Designing a minibinder against a NadR/Ttd14 AAA domain-containing protein

The target is a NadR/Ttd14 AAA domain-containing protein from Flavobacteriaceae.

Target sequence: MHNLPKKYVITGAPGTGKTTLINLLKDTIPCMDEVSRRVIINEQENNSNGMPWEDINRFTELVFKLTSKELLNISTQICDRSLLDLEAYLTVANKPTPKYLQEFPYKEVYHKKVFFAPTWFDIYCKDAQRLQEFEYCLTLEKALLAQYIKKGFEIIMLPKTSASIRKKLILETIV

Starting binder sequence: MITFRSIYDSKNPLLQMIFPIALARFKSQLRRAGIDLSDDDELSESVVRAFFKELKKTMFEMFTS

The two are predicted to dock like this:
């Protein structure tokens, strides 16, 4: 059995600058985008219900299938999120983890070091409407961290700084 | 018949988590337009439709950014 090279993960709650960082990294290193946006758009365009707020089990299965296919690309070195993020979403939604995620070989596919983009309190602290967003992001952040720690991954917290400095840190770590 | 409060009582756990965020955003938009609605005011069909548009947008952002 030929083993694929392990891929690094960058993850974190929404609003943590992850998208900007991934876009900047793509100039230098092969990255794989998360598929959630494409799945949601395709389901809506086909009048189907595989959105997390309508049918999270269907959404999870669609994301799993598409992500698993794209993980076969041996050139990809960095993933924007991992399949383990799906387990965090299910936990937040009070849904059980399906067998195909329970049996997924996370430690054979993903590198043991995971880059984590933290939620920034300073962005939210001056706006009461933004404090509700902060609380949601903290809930998701806690669920994500719990899943990665539970599976035995080493968390590398990215500094709360520019995407350029974060990129430099990541590139220095993965070589 | 339909109020913000009745929508919030949905049994969808993801709606329950994201609903306060979407509601705060939507109320802010209404206040900028000079409209102030309480959670118990009966909502017109057009306001309900506009709110669900904001709710879908907020959910999309909270899952894809």
């Amino acid at each position: 059995m030929h083993n694929l090279p392990k891929k690094y993960v960058i993850t974190g709650a929404p609003g943590t600058g992850k998208t900007t960082l991934i876009n900047l990294l793509k100039d230098t290193i092969p990255c794989m985008d998360e598929v959630s946006r494409r799945v949601i758009i395709n389901e809506q365009e086909n009048n189907s219900n595989g959105m997390p707020w309508e049918d999270i089990n269907r959404f999870t299965e669609l994301v799993f299938k598409l992500t698993s296919k794209e993980l076969l690309n041996i050139s990809t070195q960095i993933c924007d999120r991992s399949l383990l993020d799906l387990e965090a979403y299910l936990t937040v939604a009070n849904k059980p983890t399906p067998k195909y995620l329970q049996e997924f070989p996370y430690k054979e596919v993903y590198h043991k070091k995971v880059f984590f983009a933290p939620t920034w309190f300073d962005i939210y602290c001056k706006d009461a409407q933004r404090l509700q967003e902060f609380e949601y992001c903290l809930t998701l952040e806690k669920a994500l961290l719990a899943q990665y720690i539970k599976k035995g991954f080493e968390i590398i917290m990215l500094p709360k700084t520019s995407a350029s400095i974060r990129k430099k840190l990541i590139l220095e770590t993965i070589v | 018949m339909i109020t913000f409060r009745s929508i919030y009582d949905s049994k969808n756990p993801l709606l329950q988590m994201i609903f306060p965020i979407a509601l705060a955003r939507f109320k802010s938009q209404l206040r900028r337009a000079g409209i102030d609605l309480s959670d118990d005011d009966e909502l017109s069909e057009s306001v309900v439709r506009a709110f669900f548009k904001e709710l879908k947008k907020t959910m999309f952002e909270m899952f894809t950014s």

All structures and outcomes here are computational predictions, not experimental measurements.

The first candidate carries M17Q in the binder's second helix and F60Y in its third. The starting design cannot be placed reliably on the target, so neither old residue has known contacts. The candidate scores below the start. Its position is also uncertain, leaving no contacts to explain the drop.

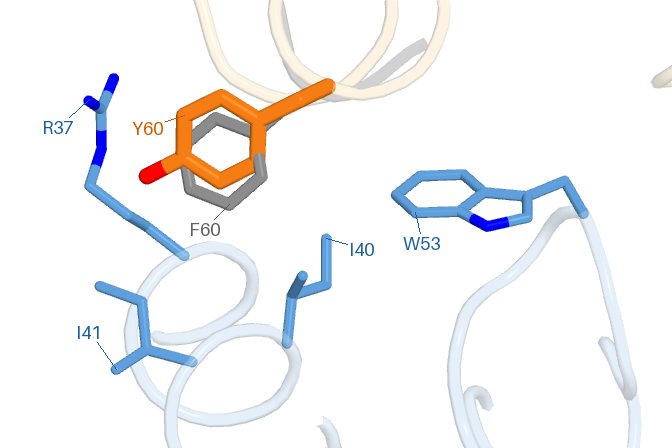
F60Y beside target R37, I40, I41 and W53, with the old side chain gray, the new one orange and the target's residues blue. Here and below, any dashes link polar atoms that lie close in one sampled model; the text counts only contacts that most of the models share.

Again from the start, D36S removes a charge from a binder loop and M62Q makes a third-helix position polar, both at sites with no known partners. Predicted affinity falls. The binding mode remains unresolved, so the cause is unclear.

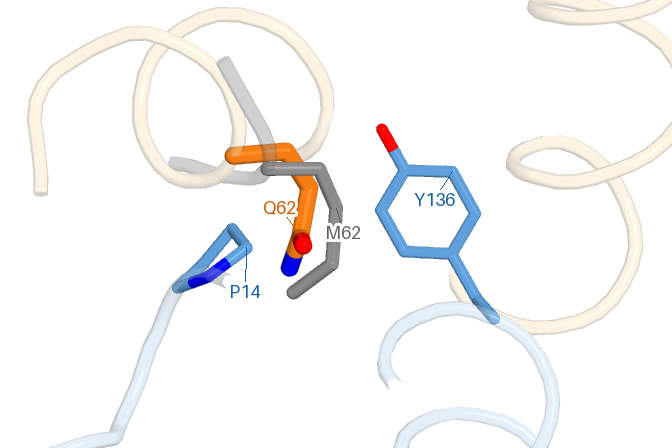
M62Q with target P14 and Y136.

R31Y swaps a charged side chain in the second helix, also without assignable contacts, for an aromatic one. This candidate scores about level with the start. It still has no dependable placement, and the start remains the running best.

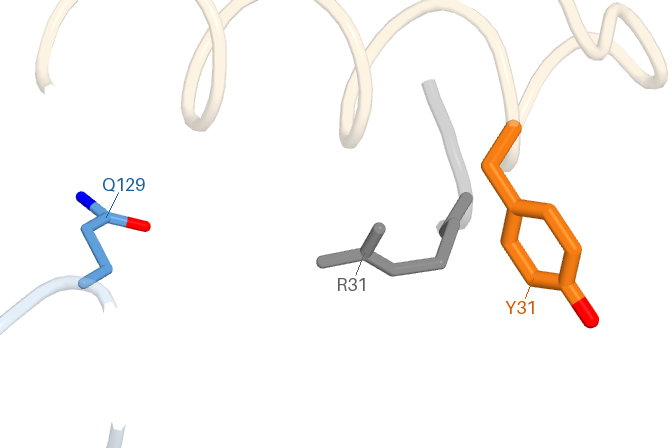
R31Y with target Q129.

Next is L15I, early in the second helix, where the leucine has no established partner. Predicted affinity rises, and this becomes the running best. The binder now takes up a well-defined position, with I15 against target W53. Leucine and isoleucine are isomers, so the gain probably comes from shape: branching closer to the backbone may fit the indole ring better.

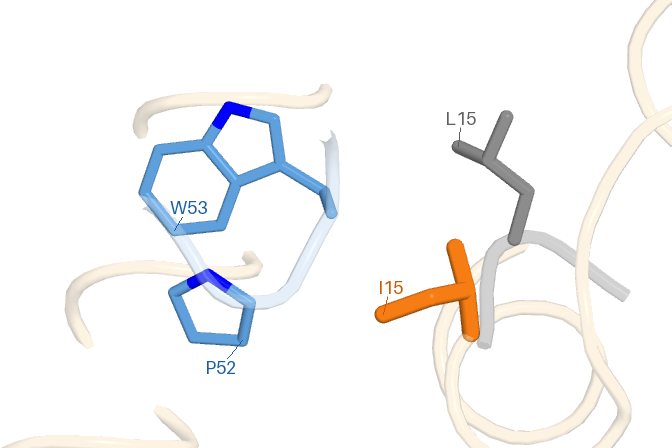
L15I with target P52 and W53.

The next candidate pairs M17Q with M62F. Binder M17 lies against target V92, Y136 and T139, while M62 touches Y136 and hydrogen-bonds to it through the backbone. Predicted affinity is essentially unchanged, and neither replacement is kept. Q17 retains only Y136. F62 loses the hydrogen bond but contacts target P14 as well as Y136, and binder F60 reaches target W53. The losses and gains may cancel.

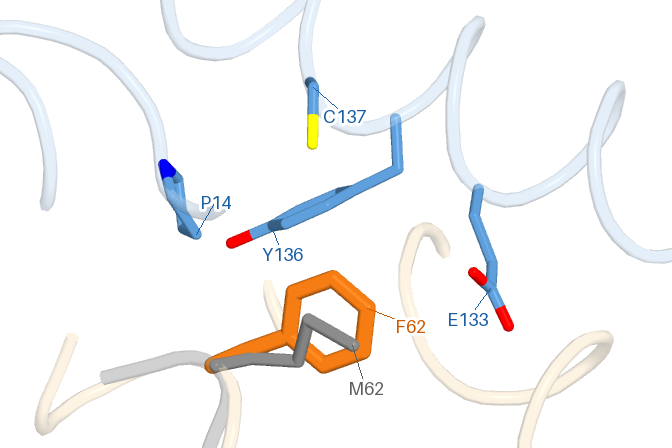
M62F with target P14, E133, Y136 and C137.

P20N and I21V alter neighbors in the second helix, where P20 grazes target Q132 and I21 rests on Q132 and E133. The result is expected to be a stronger binder and takes over as the running best. The new residues keep the same partners, but surrounding contacts shift. Binder A24, R25 and F63 pick up target Q132, Q129 and W53 respectively, while binder M17 leaves V92, K56 leaves W53 and M62 loses its hydrogen bond. Proline lacks the amide hydrogen a helix needs, so removing it may let this helix settle differently, though the smaller valine could matter too.

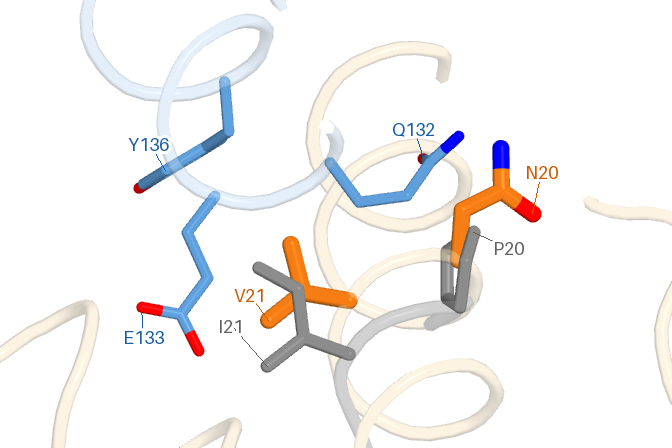
I21V and P20N with target Q132, E133 and Y136.

M17Q is now combined with R25L. Binder M17 contacts target Y136 and T139, and R25 lies along target Q129 and forms a salt bridge with E133. Predicted affinity falls sharply. The model can no longer place the binder with confidence. Leucine cannot make the salt bridge, a plausible cause since Q17 was tolerated alongside F62, but both replacements may contribute.

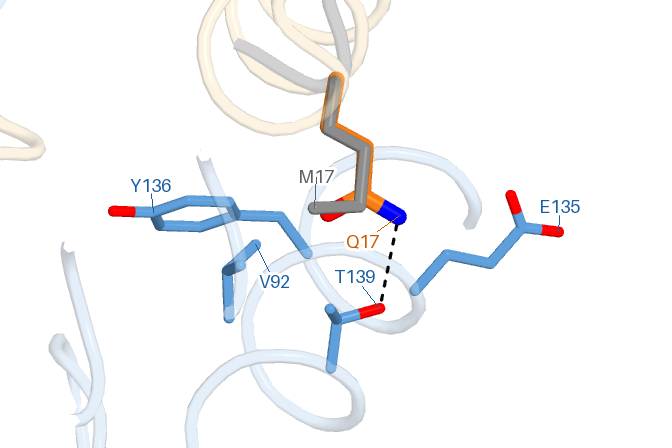
M17Q with target V92, E135, Y136 and T139.

At the binder's C-terminal end come F63Y and S65G. F63 sits on target P52 and W53, and S65 makes a backbone hydrogen bond to target R81. The candidate scores below the running best. Y63 keeps its partners and adds target F59 and Y89, G65 bonds to target K18 instead, and binder M62 regains its bond to Y136. The added contacts do not explain the drop. Burying a hydroxyl or loosening the tail with glycine might.

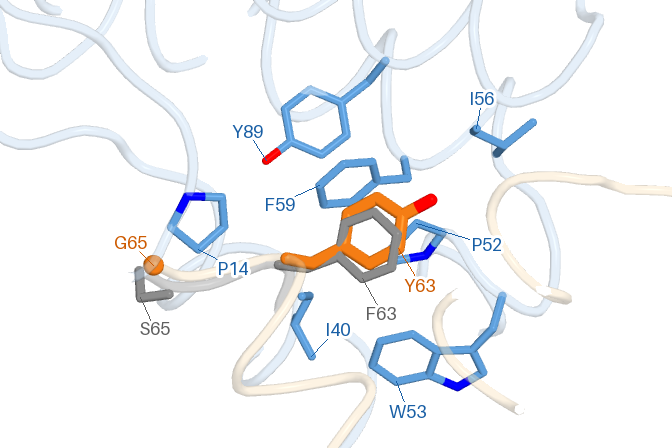
F63Y and S65G with target P14, I40, P52, W53, I56, F59 and Y89.

N12H changes a loop residue that touches target A93, and R25N shortens the side chain that reaches target Q129 and E133. This one is expected to be a weaker binder. H12 adds target K95 and binder M62 picks up E133, but N25 only brushes Q129, and binder A24 loses that residue. Asparagine is short and neutral, so the missing salt bridge is again a suspect.

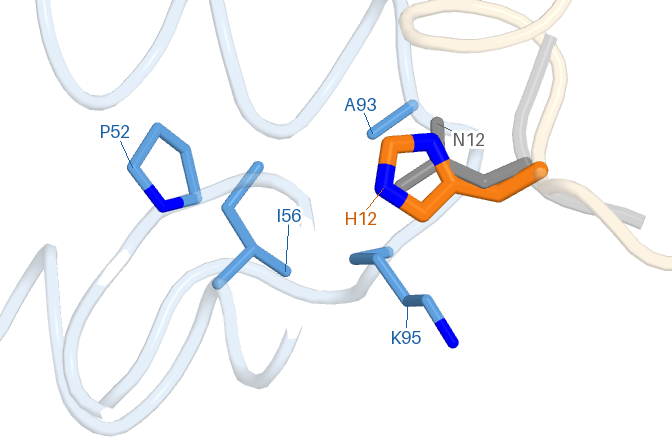
N12H with target P52, I56, A93 and K95.

D9N affects a first-helix residue with no consistent target contact, and its companion N20L affects one that just brushes target Q132. The score hardly moves, so the running best stays. N9 remains unengaged, while L20 makes fuller contact with Q132. Extra hydrophobic surface against this polar residue seems to offer little.

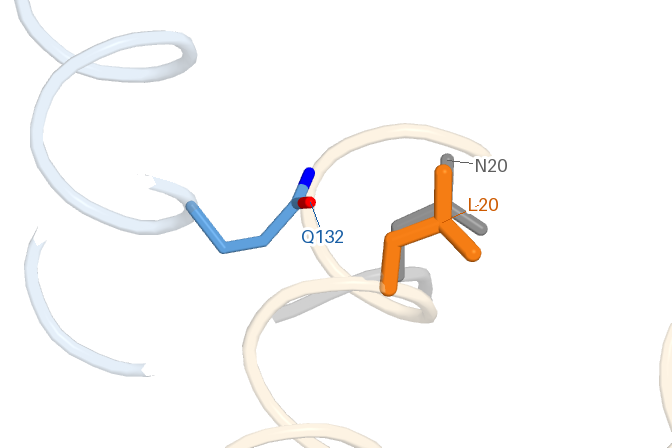
N20L with target Q132.

I18Q and N20A come next, both in the second helix. Binder I18 rests on target Y136, and N20 has only its light contact with Q132. Predicted affinity falls. Q18 stays on Y136 and even hydrogen-bonds to it, while A20 is as marginal as the asparagine. A hydrogen bond may not repay the cost of stripping water from an amide where a hydrocarbon used to sit, although N20A cannot be ruled out.

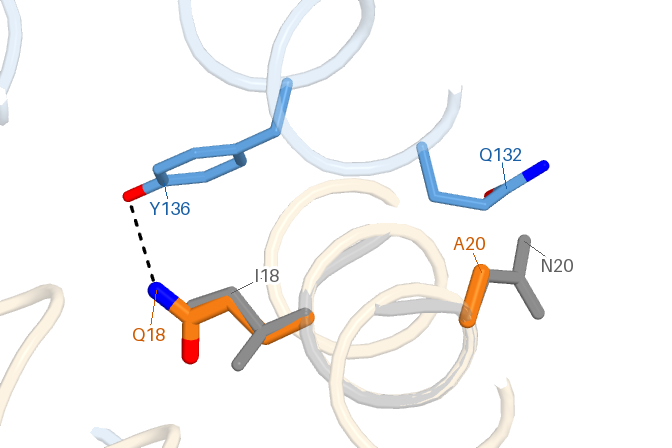
I18Q and N20A with target Q132 and Y136.

Another candidate combines P13R, M62E and F63Y. Binder P13, at the start of the second helix, touches target A93 and N94, M62 touches Y136, and F63 touches P52 and W53. It scores far below the running best. No reliable binding mode survives. Putting charges and a hydroxyl into largely nonpolar contacts is probably costly, but the individual effects cannot be separated.

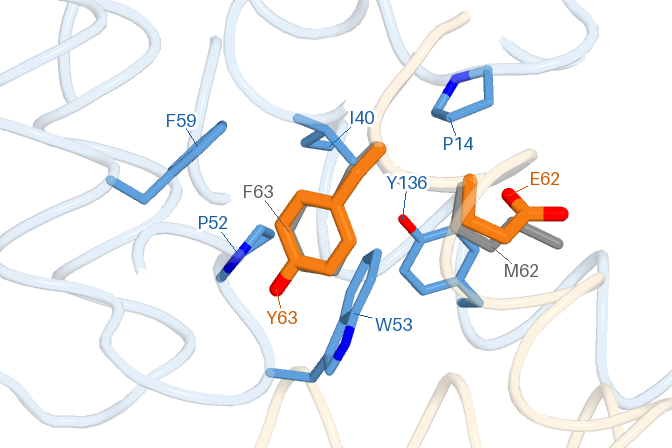
F63Y and M62E with target P14, I40, P52, W53, F59 and Y136.

L14Y and A24Q both enlarge second-helix side chains. Binder L14 nestles among target Y89, V92, A93 and Y136, and A24 faces Q129 and Q132. The candidate is expected to be a much weaker binder. Its placement becomes uncertain, possibly through crowding: tyrosine may not fit the leucine's recess, or glutamine may hold the helix away from the target.

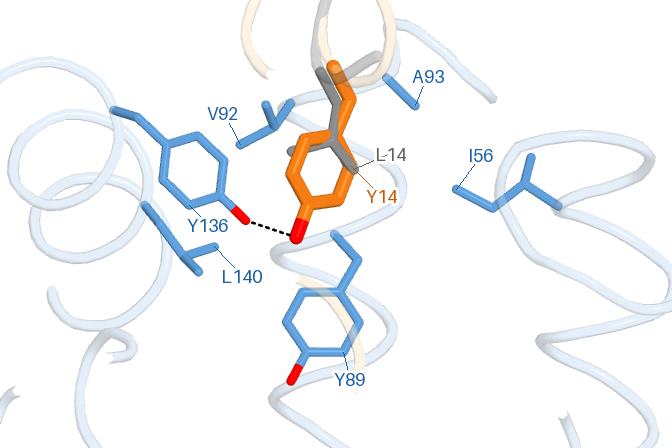
L14Y with target I56, Y89, V92, A93, Y136 and L140.

I15M and R25K are chemically conservative replacements, at the binder's contact with target W53 and its contacts with Q129 and E133 respectively. The pair scores below the running best. M15 still touches W53 and K25 still touches Q129, but the salt bridge is gone. Positive charge alone may be insufficient without arginine's reach and broad guanidinium group. Flexible methionine may also fit W53 less snugly.

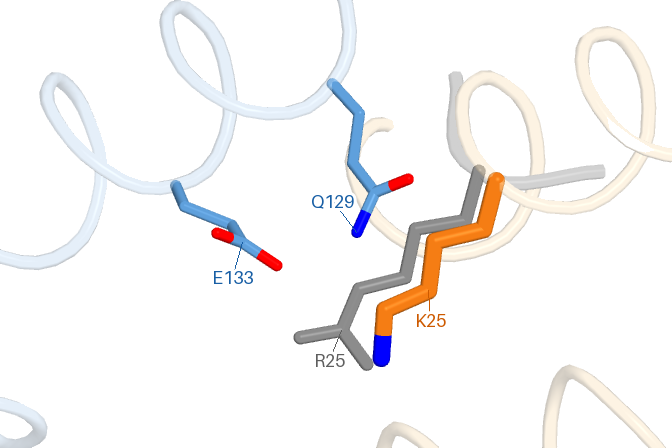
R25K with target Q129 and E133.

K11Y, K56P and M59A are tried together. Binder K11, in a loop, and K56, in the third helix, have no lasting target contacts, while M59 lies on target W53. Predicted affinity rises, and all three pass into the running best. P56 and A59 both sit against W53, and Y11 grazes it. Elsewhere, binder N20 settles onto Q132, A24 trades Q132 for A128, and M62 recovers its bond to Y136, while F63 leaves W53 and S65 loses R81. Compact nonpolar residues may let the third helix close around the tryptophan, though no single replacement can be credited.

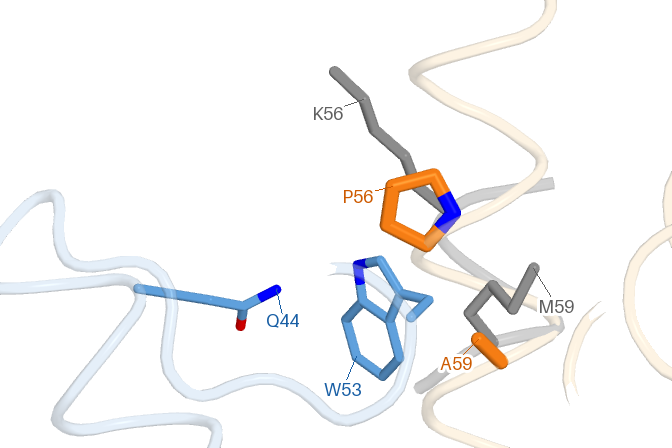
M59A and K56P with target Q44 and W53.

F60Y returns, this time alone, with binder F60 lying against target R37, I40 and I41. The candidate scores about the same as the running best and is not kept. Y60 holds R37 and I40 but loses I41. The site appears to tolerate the hydroxyl without benefiting from it.

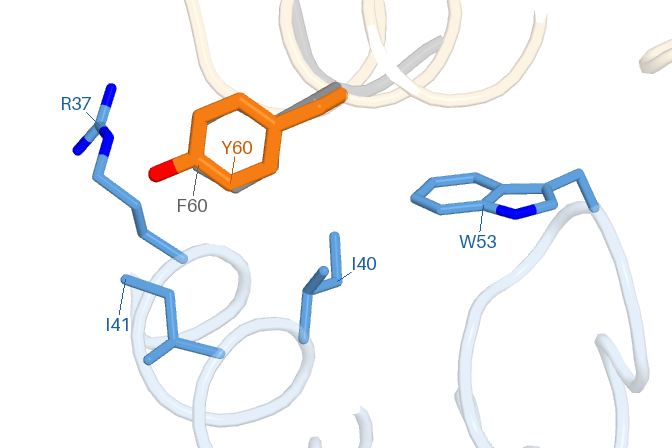
F60Y with target R37, I40, I41 and W53.

N20Y puts a large ring where the binder touches target Q132, and F63Q removes one from against target P52 and Y89. Predicted affinity falls steeply. The binder loses its well-defined position. A polar amide probably suits the hydrophobic site around binder position 63 poorly, and tyrosine may be too bulky at position 20, even though leucine was tolerated there.

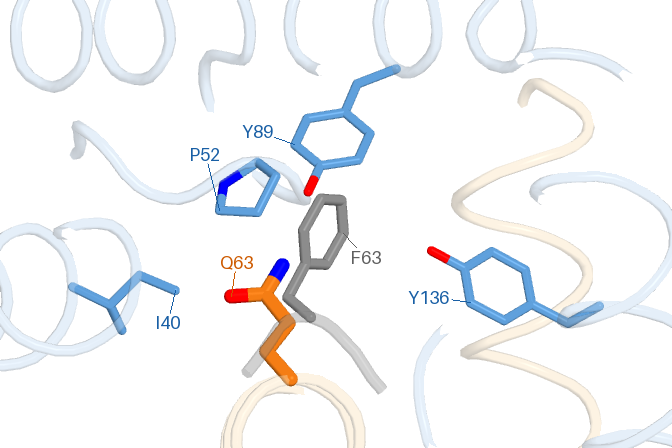
F63Q with target I40, P52, Y89 and Y136.

M17L and F63L bring leucine to two sites, with binder M17 touching target Y136 and T139, and F63 touching P52 and Y89. This candidate scores above the running best and replaces it. L17 keeps the same partners, L63 keeps P52 and exchanges Y89 for W53, and binder S65 bonds to target R81 again. A smaller side chain that is still hydrophobic may seat the C-terminal end better, or leucine's lower flexibility may help at position 17.

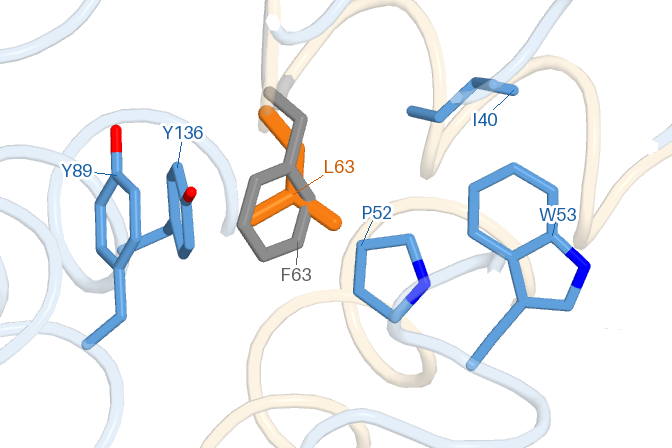
F63L with target I40, P52, W53, Y89 and Y136.

S38G alters a binder loop residue that makes no regular contact with the target. Predicted affinity holds steady, and the replacement is left out. G38 is equally unengaged, which probably explains the lack of effect.

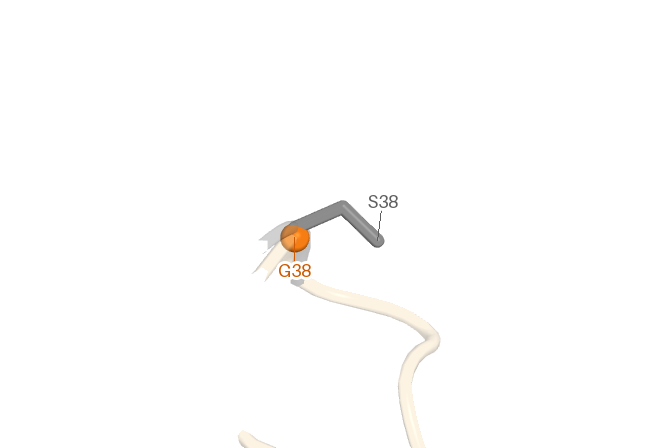
S38G, with no target residue close enough to be drawn.

The best design overall is the candidate that introduced M17L and F63L, and it carries K11Y, L15I, M17L, P20N, I21V, K56P, M59A and F63L. It scores far above the start and has a confidently modelled interface.

Final binder sequence: MITFRSIYDSYNPLIQLIFNVALARFKSQLRRAGIDLSDDDELSESVVRAFFKELPKTAFEMLTS

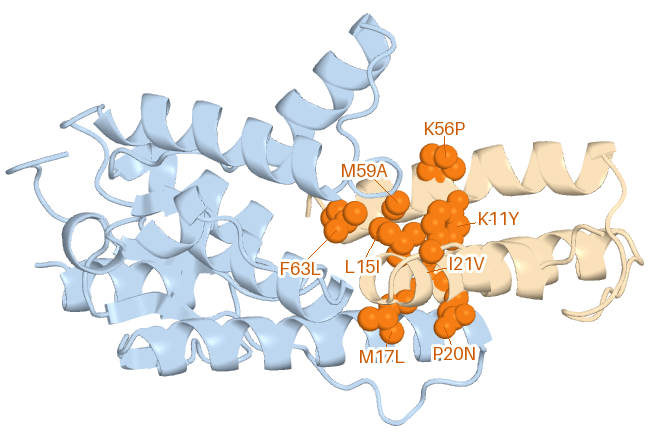
The whole final complex, with the target pale blue, the binder pale orange and the side chains that differ from the start as orange spheres.

The predictions favor a binder that surrounds target W53 with small or medium nonpolar side chains, here I15, P56, A59 and L63. Isoleucine at binder position 15 is the only gain traced to a single replacement. Further hydrophobic contacts come from binder L14 on target Y89, V92 and A93, from L17, I18 and M62 around target Y136, and from an aromatic ring at binder position 60 against target R37 and I40.

Along the target's polar stretch from A128 to E133, the predictions favor compact V21 and A24 in the binder, no proline at position 20, and arginine at position 25. Every candidate that replaces this arginine scores lower, although each also carries another change. The binder's tail adds hydrogen bonds, from T64 to target R37 and from the S65 backbone to target R81.

The changes to avoid, also inferred from combined replacements, are extra bulk at binder positions 14 and 24, a large ring at 20, charge at 13 and 62, and polar groups at 18 and 63. The replacements tried at binder positions 9 and 38, which lack steady target contact, bring no predicted gain.